Reading a Nanobody's Interface, One Mutation at a Time

The target is a cupin domain-containing protein from Alphaproteobacteria, and the binder is a nanobody of 118 residues. No laboratory measurements lie behind what follows: the structures and the binding outcomes alike are computed predictions. Residues are numbered sequentially along each chain, not by an antibody scheme.

Target sequence: MSDMERRSAFALGLAAVAFATPRAAEAQADNQGREIGPGVRQVDLGERESVLPAYKRLRMRDVVIQPGAATPDRAKMNDMLCHMTEGELAVRQNDNHFTVRKGDVWACAKGNTTEGTKNNGGTVAVMRIIDLLPG
Starting nanobody: QVKLEESGGGLVQAGGSLRLSCAASGRTSSIFIMGWFRQTPGKERELVAAILVGSGYTHYADSVKGRFTISRDNAKSTVYLQMNSLKPEDTAVYYCAAELDDDDLTYWGPGTQVTVSS

In the starting model, all three CDRs and part of the framework face the target. From CDR1, F32 packs against the target's L133 and I33 against its M77. The framework residues F37 and L47 also reach M77. In CDR2, L52 and Y57 lie along the target's P134, the S55 side chain hydrogen-bonds to the backbone of G135, and H59 sits by K110. CDR3 is rich in acids: E99 forms a salt bridge with the target's R74, while D101 and D104 make backbone hydrogen bonds to R34 and R74. This design is the first template. Each mutant below is compared with the template of the moment, and replaces it only if it is predicted to bind better.

T106, in CDR3, lightly touches the target's R74 and A75. Does T106→A disrupt the binder's association with the target? Yes, association is predicted to be strongly disrupted, and the template stays. The model no longer places the mutant confidently on the target. So slight a contact does not explain so large a loss.

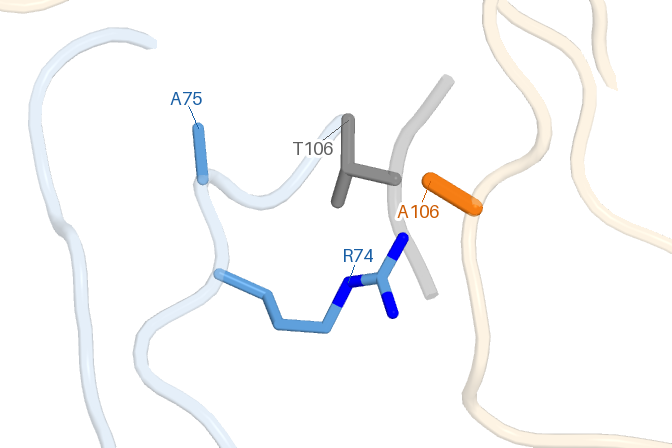
T106→A, with the old side chain in gray, the new one in orange and the target's R74 and A75 in blue. Only one of the repeated predictions is pictured each time, with dashes for its possible hydrogen bonds; the text counts only contacts that most of the models share.

G35, in CDR1, has no side chain and just reaches the target's M77. True or false: the G35→S mutant binds the target less tightly than the template does. True; it is predicted to bind far less tightly, so the template stands. No reliable docked arrangement emerges. Serine is small, but it is bulkier and more polar than glycine, and the space beside M77 may suit neither property.

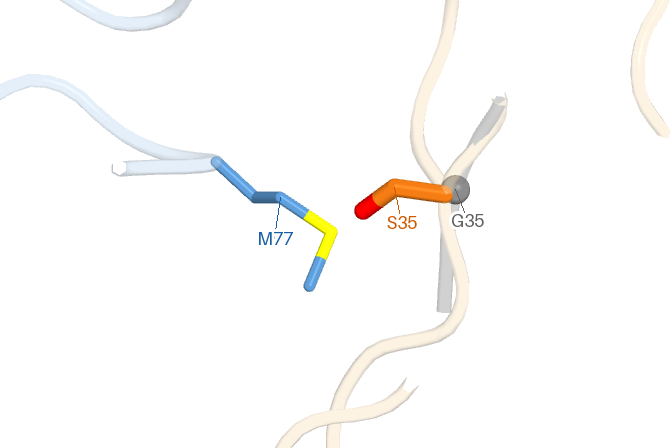
G35→S laid onto the earlier design's pose, near the target's M77.

Y57, in CDR2, packs on the target's P134 and G135, and D101, in CDR3, hydrogen-bonds to R34 through its backbone. What is the expected binding outcome of Y57→F together with D101→N? Probably much diminished binding; the template is kept. The binding pose becomes uncertain. The pair removes a hydroxyl and a negative charge, and nothing here shows which loss matters more.

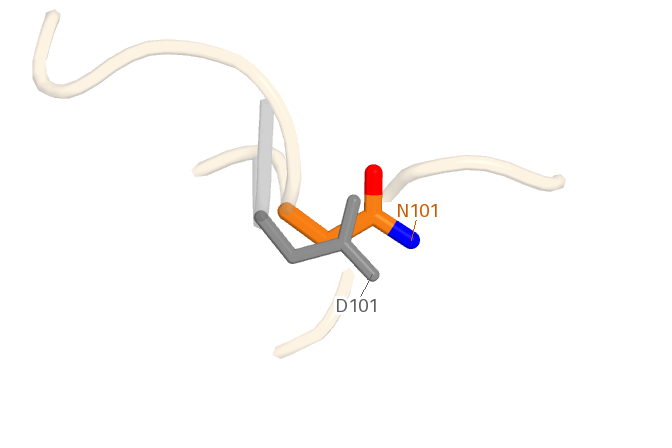
D101→N laid onto the earlier design's pose, with no target residue close enough to be drawn.

Now G35 changes again, alongside L105, a CDR3 residue that grazes the target's P72 and R74. Does the double mutation G35→I, L105→Y disrupt the binder's association with the target? Yes, a severe disruption is predicted, and the template is unchanged. The modelled complex loses its definition. Both new side chains are larger than the old ones, so crowding is a plausible cause, though the two effects cannot be separated.

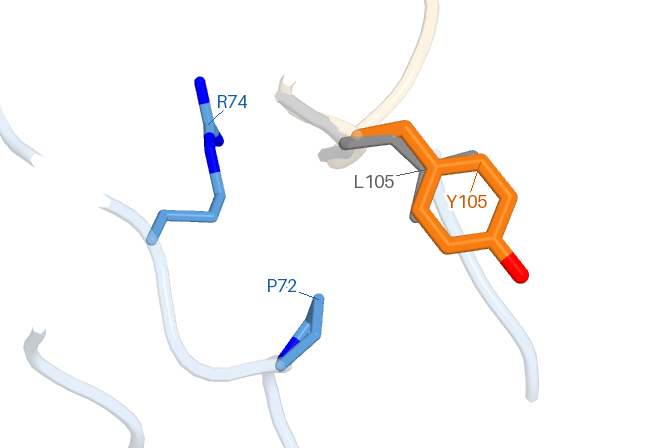
L105→Y laid onto the earlier design's pose, near the target's P72 and R74.

M34, in CDR1, makes only a glancing contact with the target's M77. True or false: the M34→L mutant binds the target less tightly than the template does. True; much weaker binding is predicted, and the template remains. The model cannot settle on a position for this mutant. Both side chains are hydrophobic, and the contacts do not explain the result.

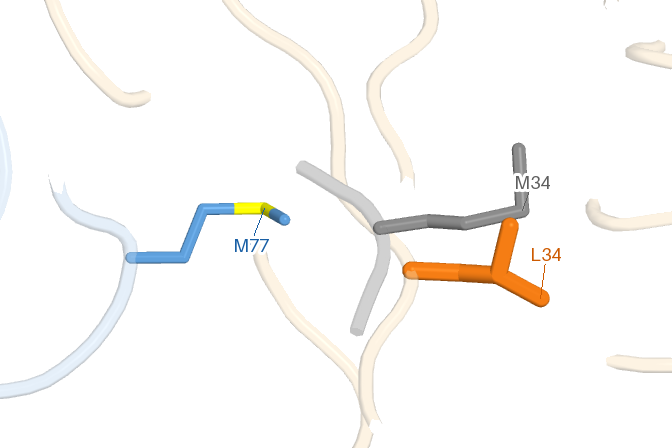
M34→L, near the target's M77.

F32, in CDR1, packs its aromatic ring on the target's L133. What is the expected binding outcome of F32→G? Probably far poorer binding, so the template holds. Confidence in the docked pose disappears. Glycine has no side chain to cover L133, and the loss of that hydrophobic contact is a likely reason.

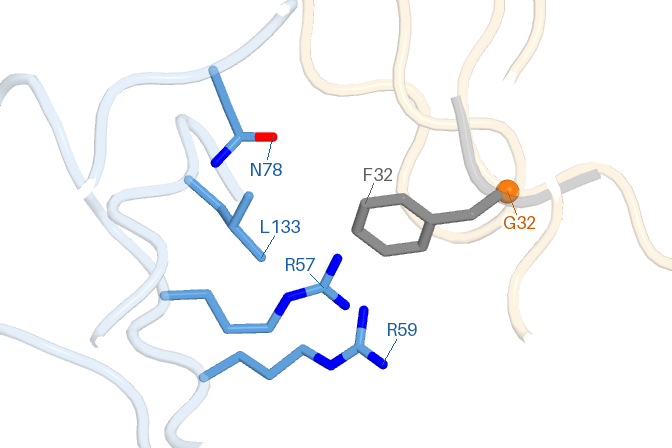
F32→G laid onto the earlier design's pose, near the target's R57, R59, N78 and L133.

E99, in CDR3, forms a salt bridge with the target's R74 and packs on M77, while T106 lightly touches R74 and A75. Does the double mutation E99→D, T106→S disrupt the binder's association with the target? No, association is predicted to be promoted, and this mutant becomes the template. D99 keeps both the salt bridge and the M77 contact, and S106 now hydrogen-bonds to R74. The shorter acid and the added polar contact may both suit R74, but the pair does not divide the credit.

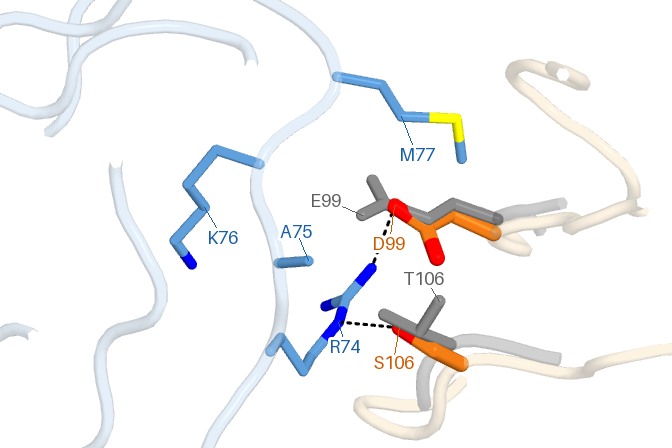
E99→D and T106→S, near the target's R74, A75, K76 and M77.

I33, in CDR1, packs on the target's M77. True or false: the I33→L mutant binds the target less tightly than the template does. True; the predicted loss is large, and the template is retained. The mutant has no dependable pose. Leucine is as greasy as isoleucine but differently branched, so shape may matter here more than hydrophobicity.

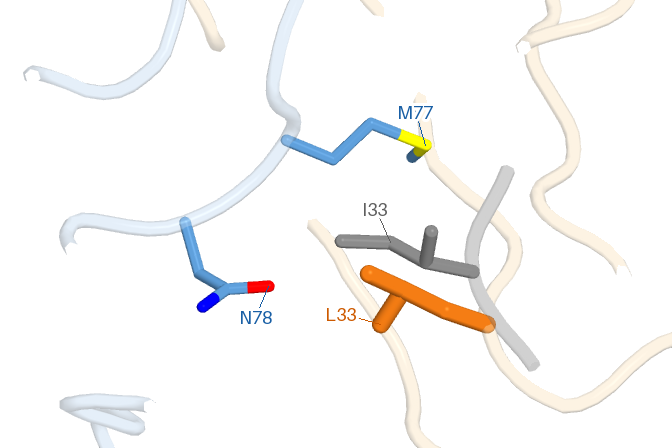
I33→L, near the target's M77 and N78.

G35 comes up once more, still just reaching M77. What is the expected binding outcome of G35→A? Probably greatly diminished binding; the template does not change. A35 now packs on M77, but the binder's L47 loses its own contact there. Even one added methyl group may displace a better neighbor.

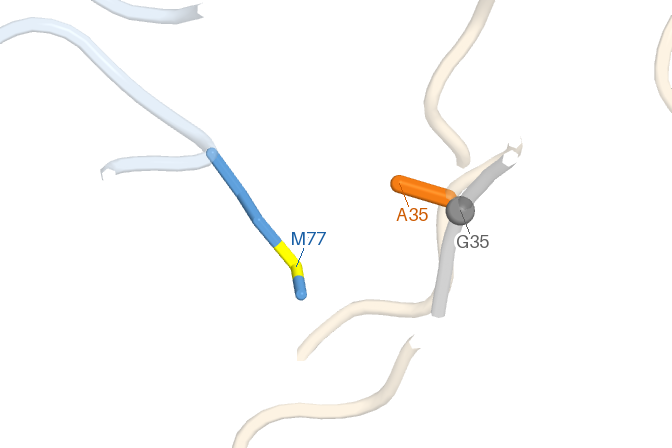
G35→A, near the target's M77.

Y57 still packs on the target's P134 and G135. Does Y57→E disrupt the binder's association with the target? Yes, association is predicted to be badly disrupted, and the template survives. The modelled interface is no longer trustworthy. Glutamate replaces an aromatic ring with a charged chain, a poor match for a proline surface.

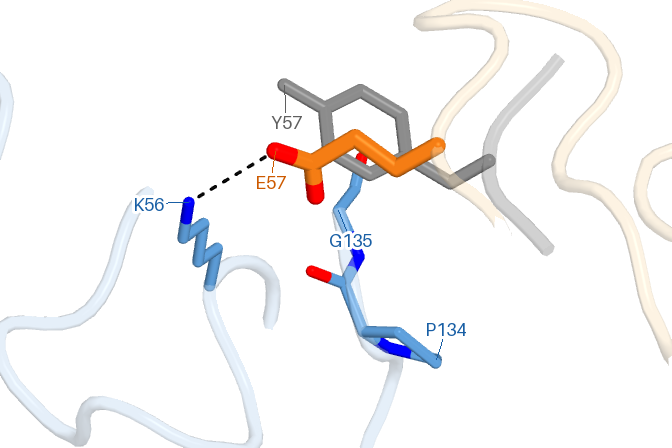
Y57→E, near the target's K56, P134 and G135.

In the current template, S106 hydrogen-bonds to the target's R74. True or false: the S106→A mutant binds the target less tightly than the template does. False; it is predicted to bind more tightly, and it becomes the template. A106 gives up the hydrogen bond and only brushes D73, but the binder's F37 gains packing on G111 and T113, and W108 gains packing on T113. That framework packing may outweigh the lost bond. Alanine at this position fared badly beside E99, so its value seems to depend on D99.

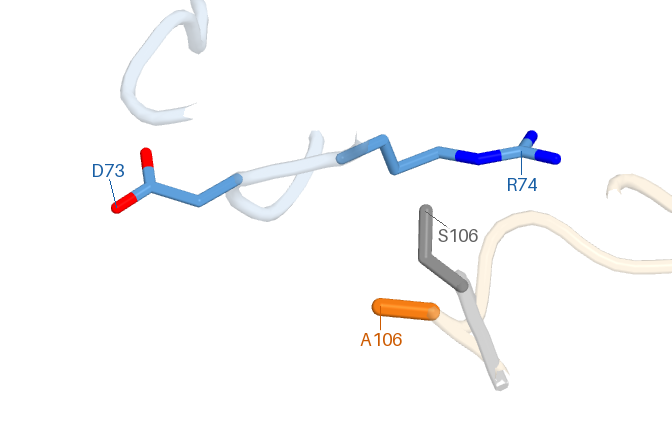
S106→A, near the target's D73 and R74.

D104, in CDR3, shares a backbone-to-backbone hydrogen bond with the target's I36 and packs on I36, P72 and R74. What is the expected binding outcome of D104→T? Probably diminished binding, though not a collapse; the template stays. T104 keeps the backbone bond and adds one from its side chain to the backbone of I36. It loses the R74 contact, and the new F37 and W108 packing disappears too. Removing a negative charge beside an arginine is a likely part of the cost.

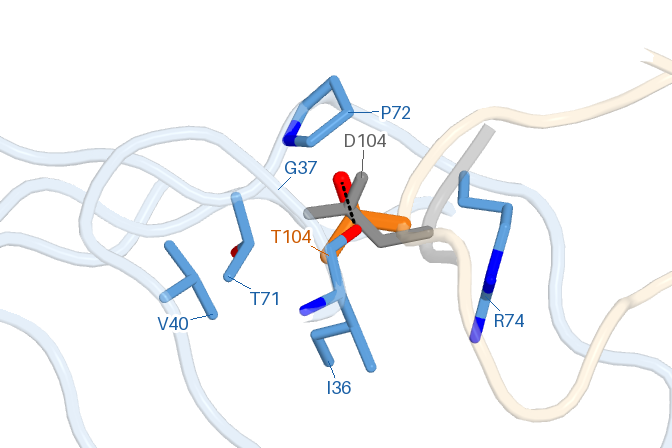
D104→T, near the target's I36, G37, V40, T71, P72 and R74.

I33 packs on the target's M77, and L52, in CDR2, packs on L133 and P134. Does the double mutation I33→L, L52→G disrupt the binder's association with the target? Yes, a large disruption is predicted, and the template is kept. L33 packs on M77 and N78, and the backbones of D102 and D104 hydrogen-bond to R34 and R74. Against that, G52 has no steady contact, L47 leaves M77, and S55 and Y57 lose G135. Lost hydrophobic cover probably contributes, but I33→L had already failed alone, so the share due to L52→G is unclear.

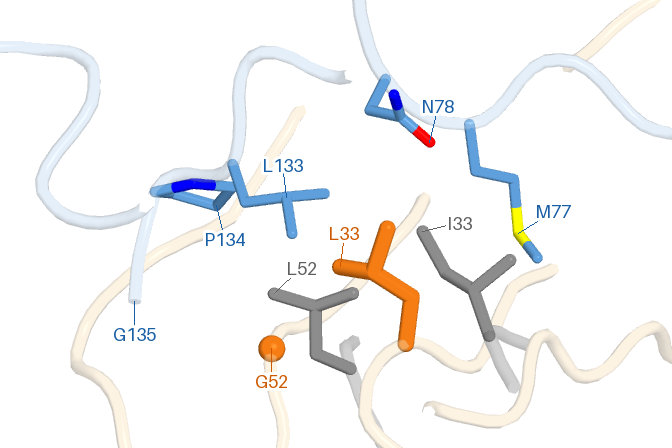
I33→L and L52→G, near the target's M77, N78, L133, P134 and G135.

F32 now packs on the target's R59 as well as L133, and D101 adds a salt bridge with R59 to its backbone bond with R34. True or false: the F32→Y, D101→I mutant binds the target less tightly than the template does. True; far weaker binding is predicted, and the template stands. No convincing pose is found. Isoleucine cannot form a salt bridge with R59, which may explain part of the loss; the effect of tyrosine is not isolated.

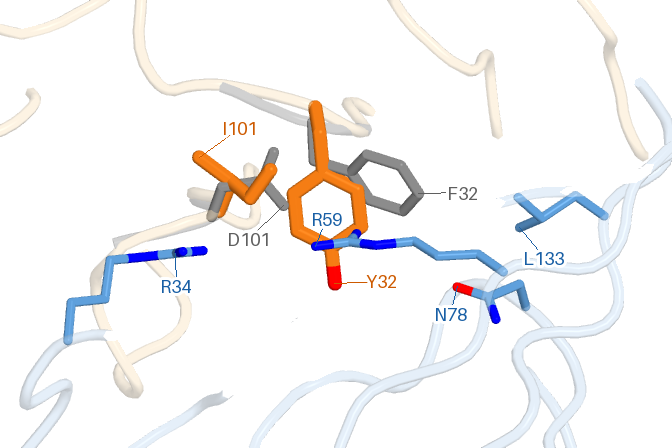
F32→Y and D101→I laid onto the earlier design's pose, near the target's R34, R59, N78 and L133.

In CDR3, A98 lightly touches the target's M77, and the backbone of D103 hydrogen-bonds to R74. What is the expected binding outcome of A98→W with D103→Q? Probably severely weakened binding, so the template remains. The placement of the complex becomes unreliable. Tryptophan is far bulkier than alanine, and glutamine lacks aspartate's charge; either could be to blame.

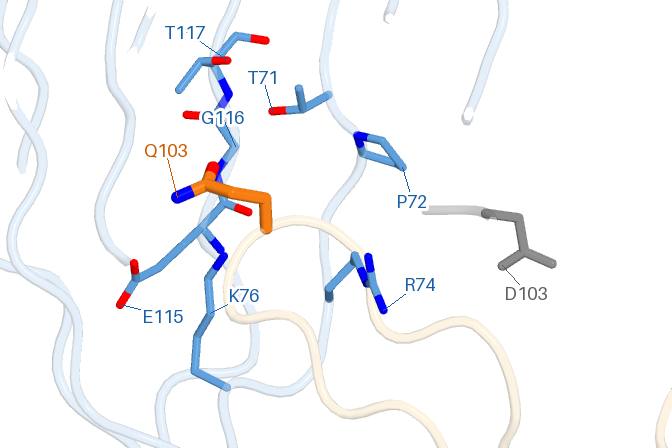
D103→Q laid onto the earlier design's pose, near the target's T71, P72, R74, K76, E115, G116 and T117.

H59, in CDR2, hydrogen-bonds through its side chain to the backbone of the target's M77 and packs on K110 and P134. Does H59→D disrupt the binder's association with the target? No, association is predicted to be promoted, and the mutant becomes the template. D59 trades those contacts for a salt bridge with K110. Pairing opposite charges is the likely gain.

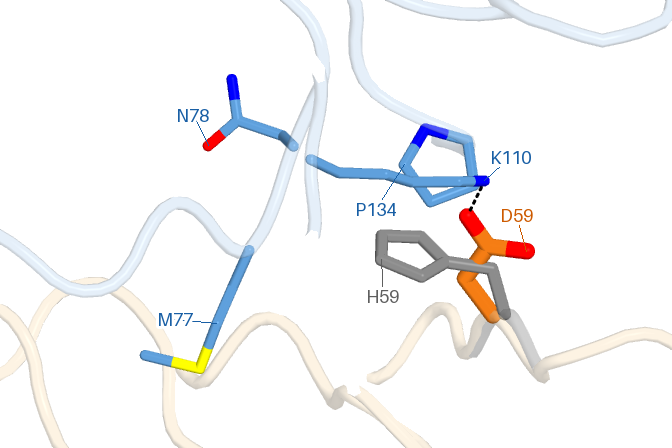
H59→D, near the target's M77, N78, K110 and P134.

That mutant is the overall best. It differs from the starting design by H59→D, E99→D and T106→A, and is predicted to bind far better.

Final nanobody: QVKLEESGGGLVQAGGSLRLSCAASGRTSSIFIMGWFRQTPGKERELVAAILVGSGYTDYADSVKGRFTISRDNAKSTVYLQMNSLKPEDTAVYYCAADLDDDDLAYWGPGTQVTVSS

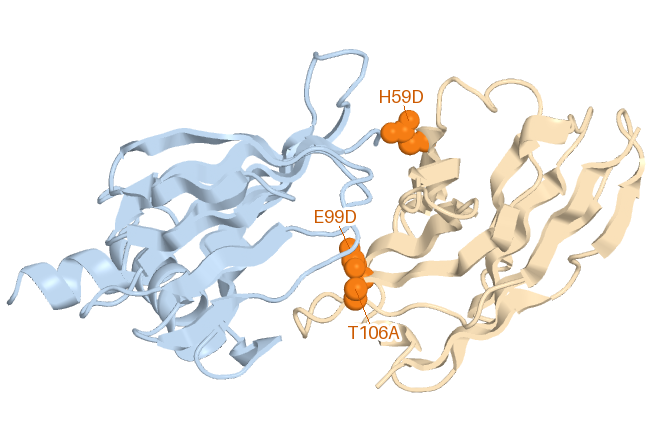
The whole final complex, with the target in pale blue, the binder in pale orange and the side chains that differ from the start as orange spheres.

What does this target want from a binder? The predictions favor hydrophobic side chains around M77, L133 and P134, and acids facing the basic residues R34, R59, R74 and K110. On the hydrophobic side, keep F32, I33 and Y57: glycine at 32, leucine at 33 and glutamate at 57 each fail alone. Keep M34 as well, although its contacts do not show why. Leave G35 bare, since serine and alanine each fail there, and isoleucine fails in a pair. L52 looks useful, but was changed only alongside I33.

On the charged side, D59 suits K110, D104 is preferred to threonine near R74, and D99 keeps its salt bridge with R74. Alanine at 106 is favored beside D99 but not beside E99, so these two positions are best chosen together. D101 and D103 are sensibly left as acids, though each was changed only in a pair. Above all, avoid adding bulk at G35, putting charge against P134, or judging a mutation by its own contacts alone.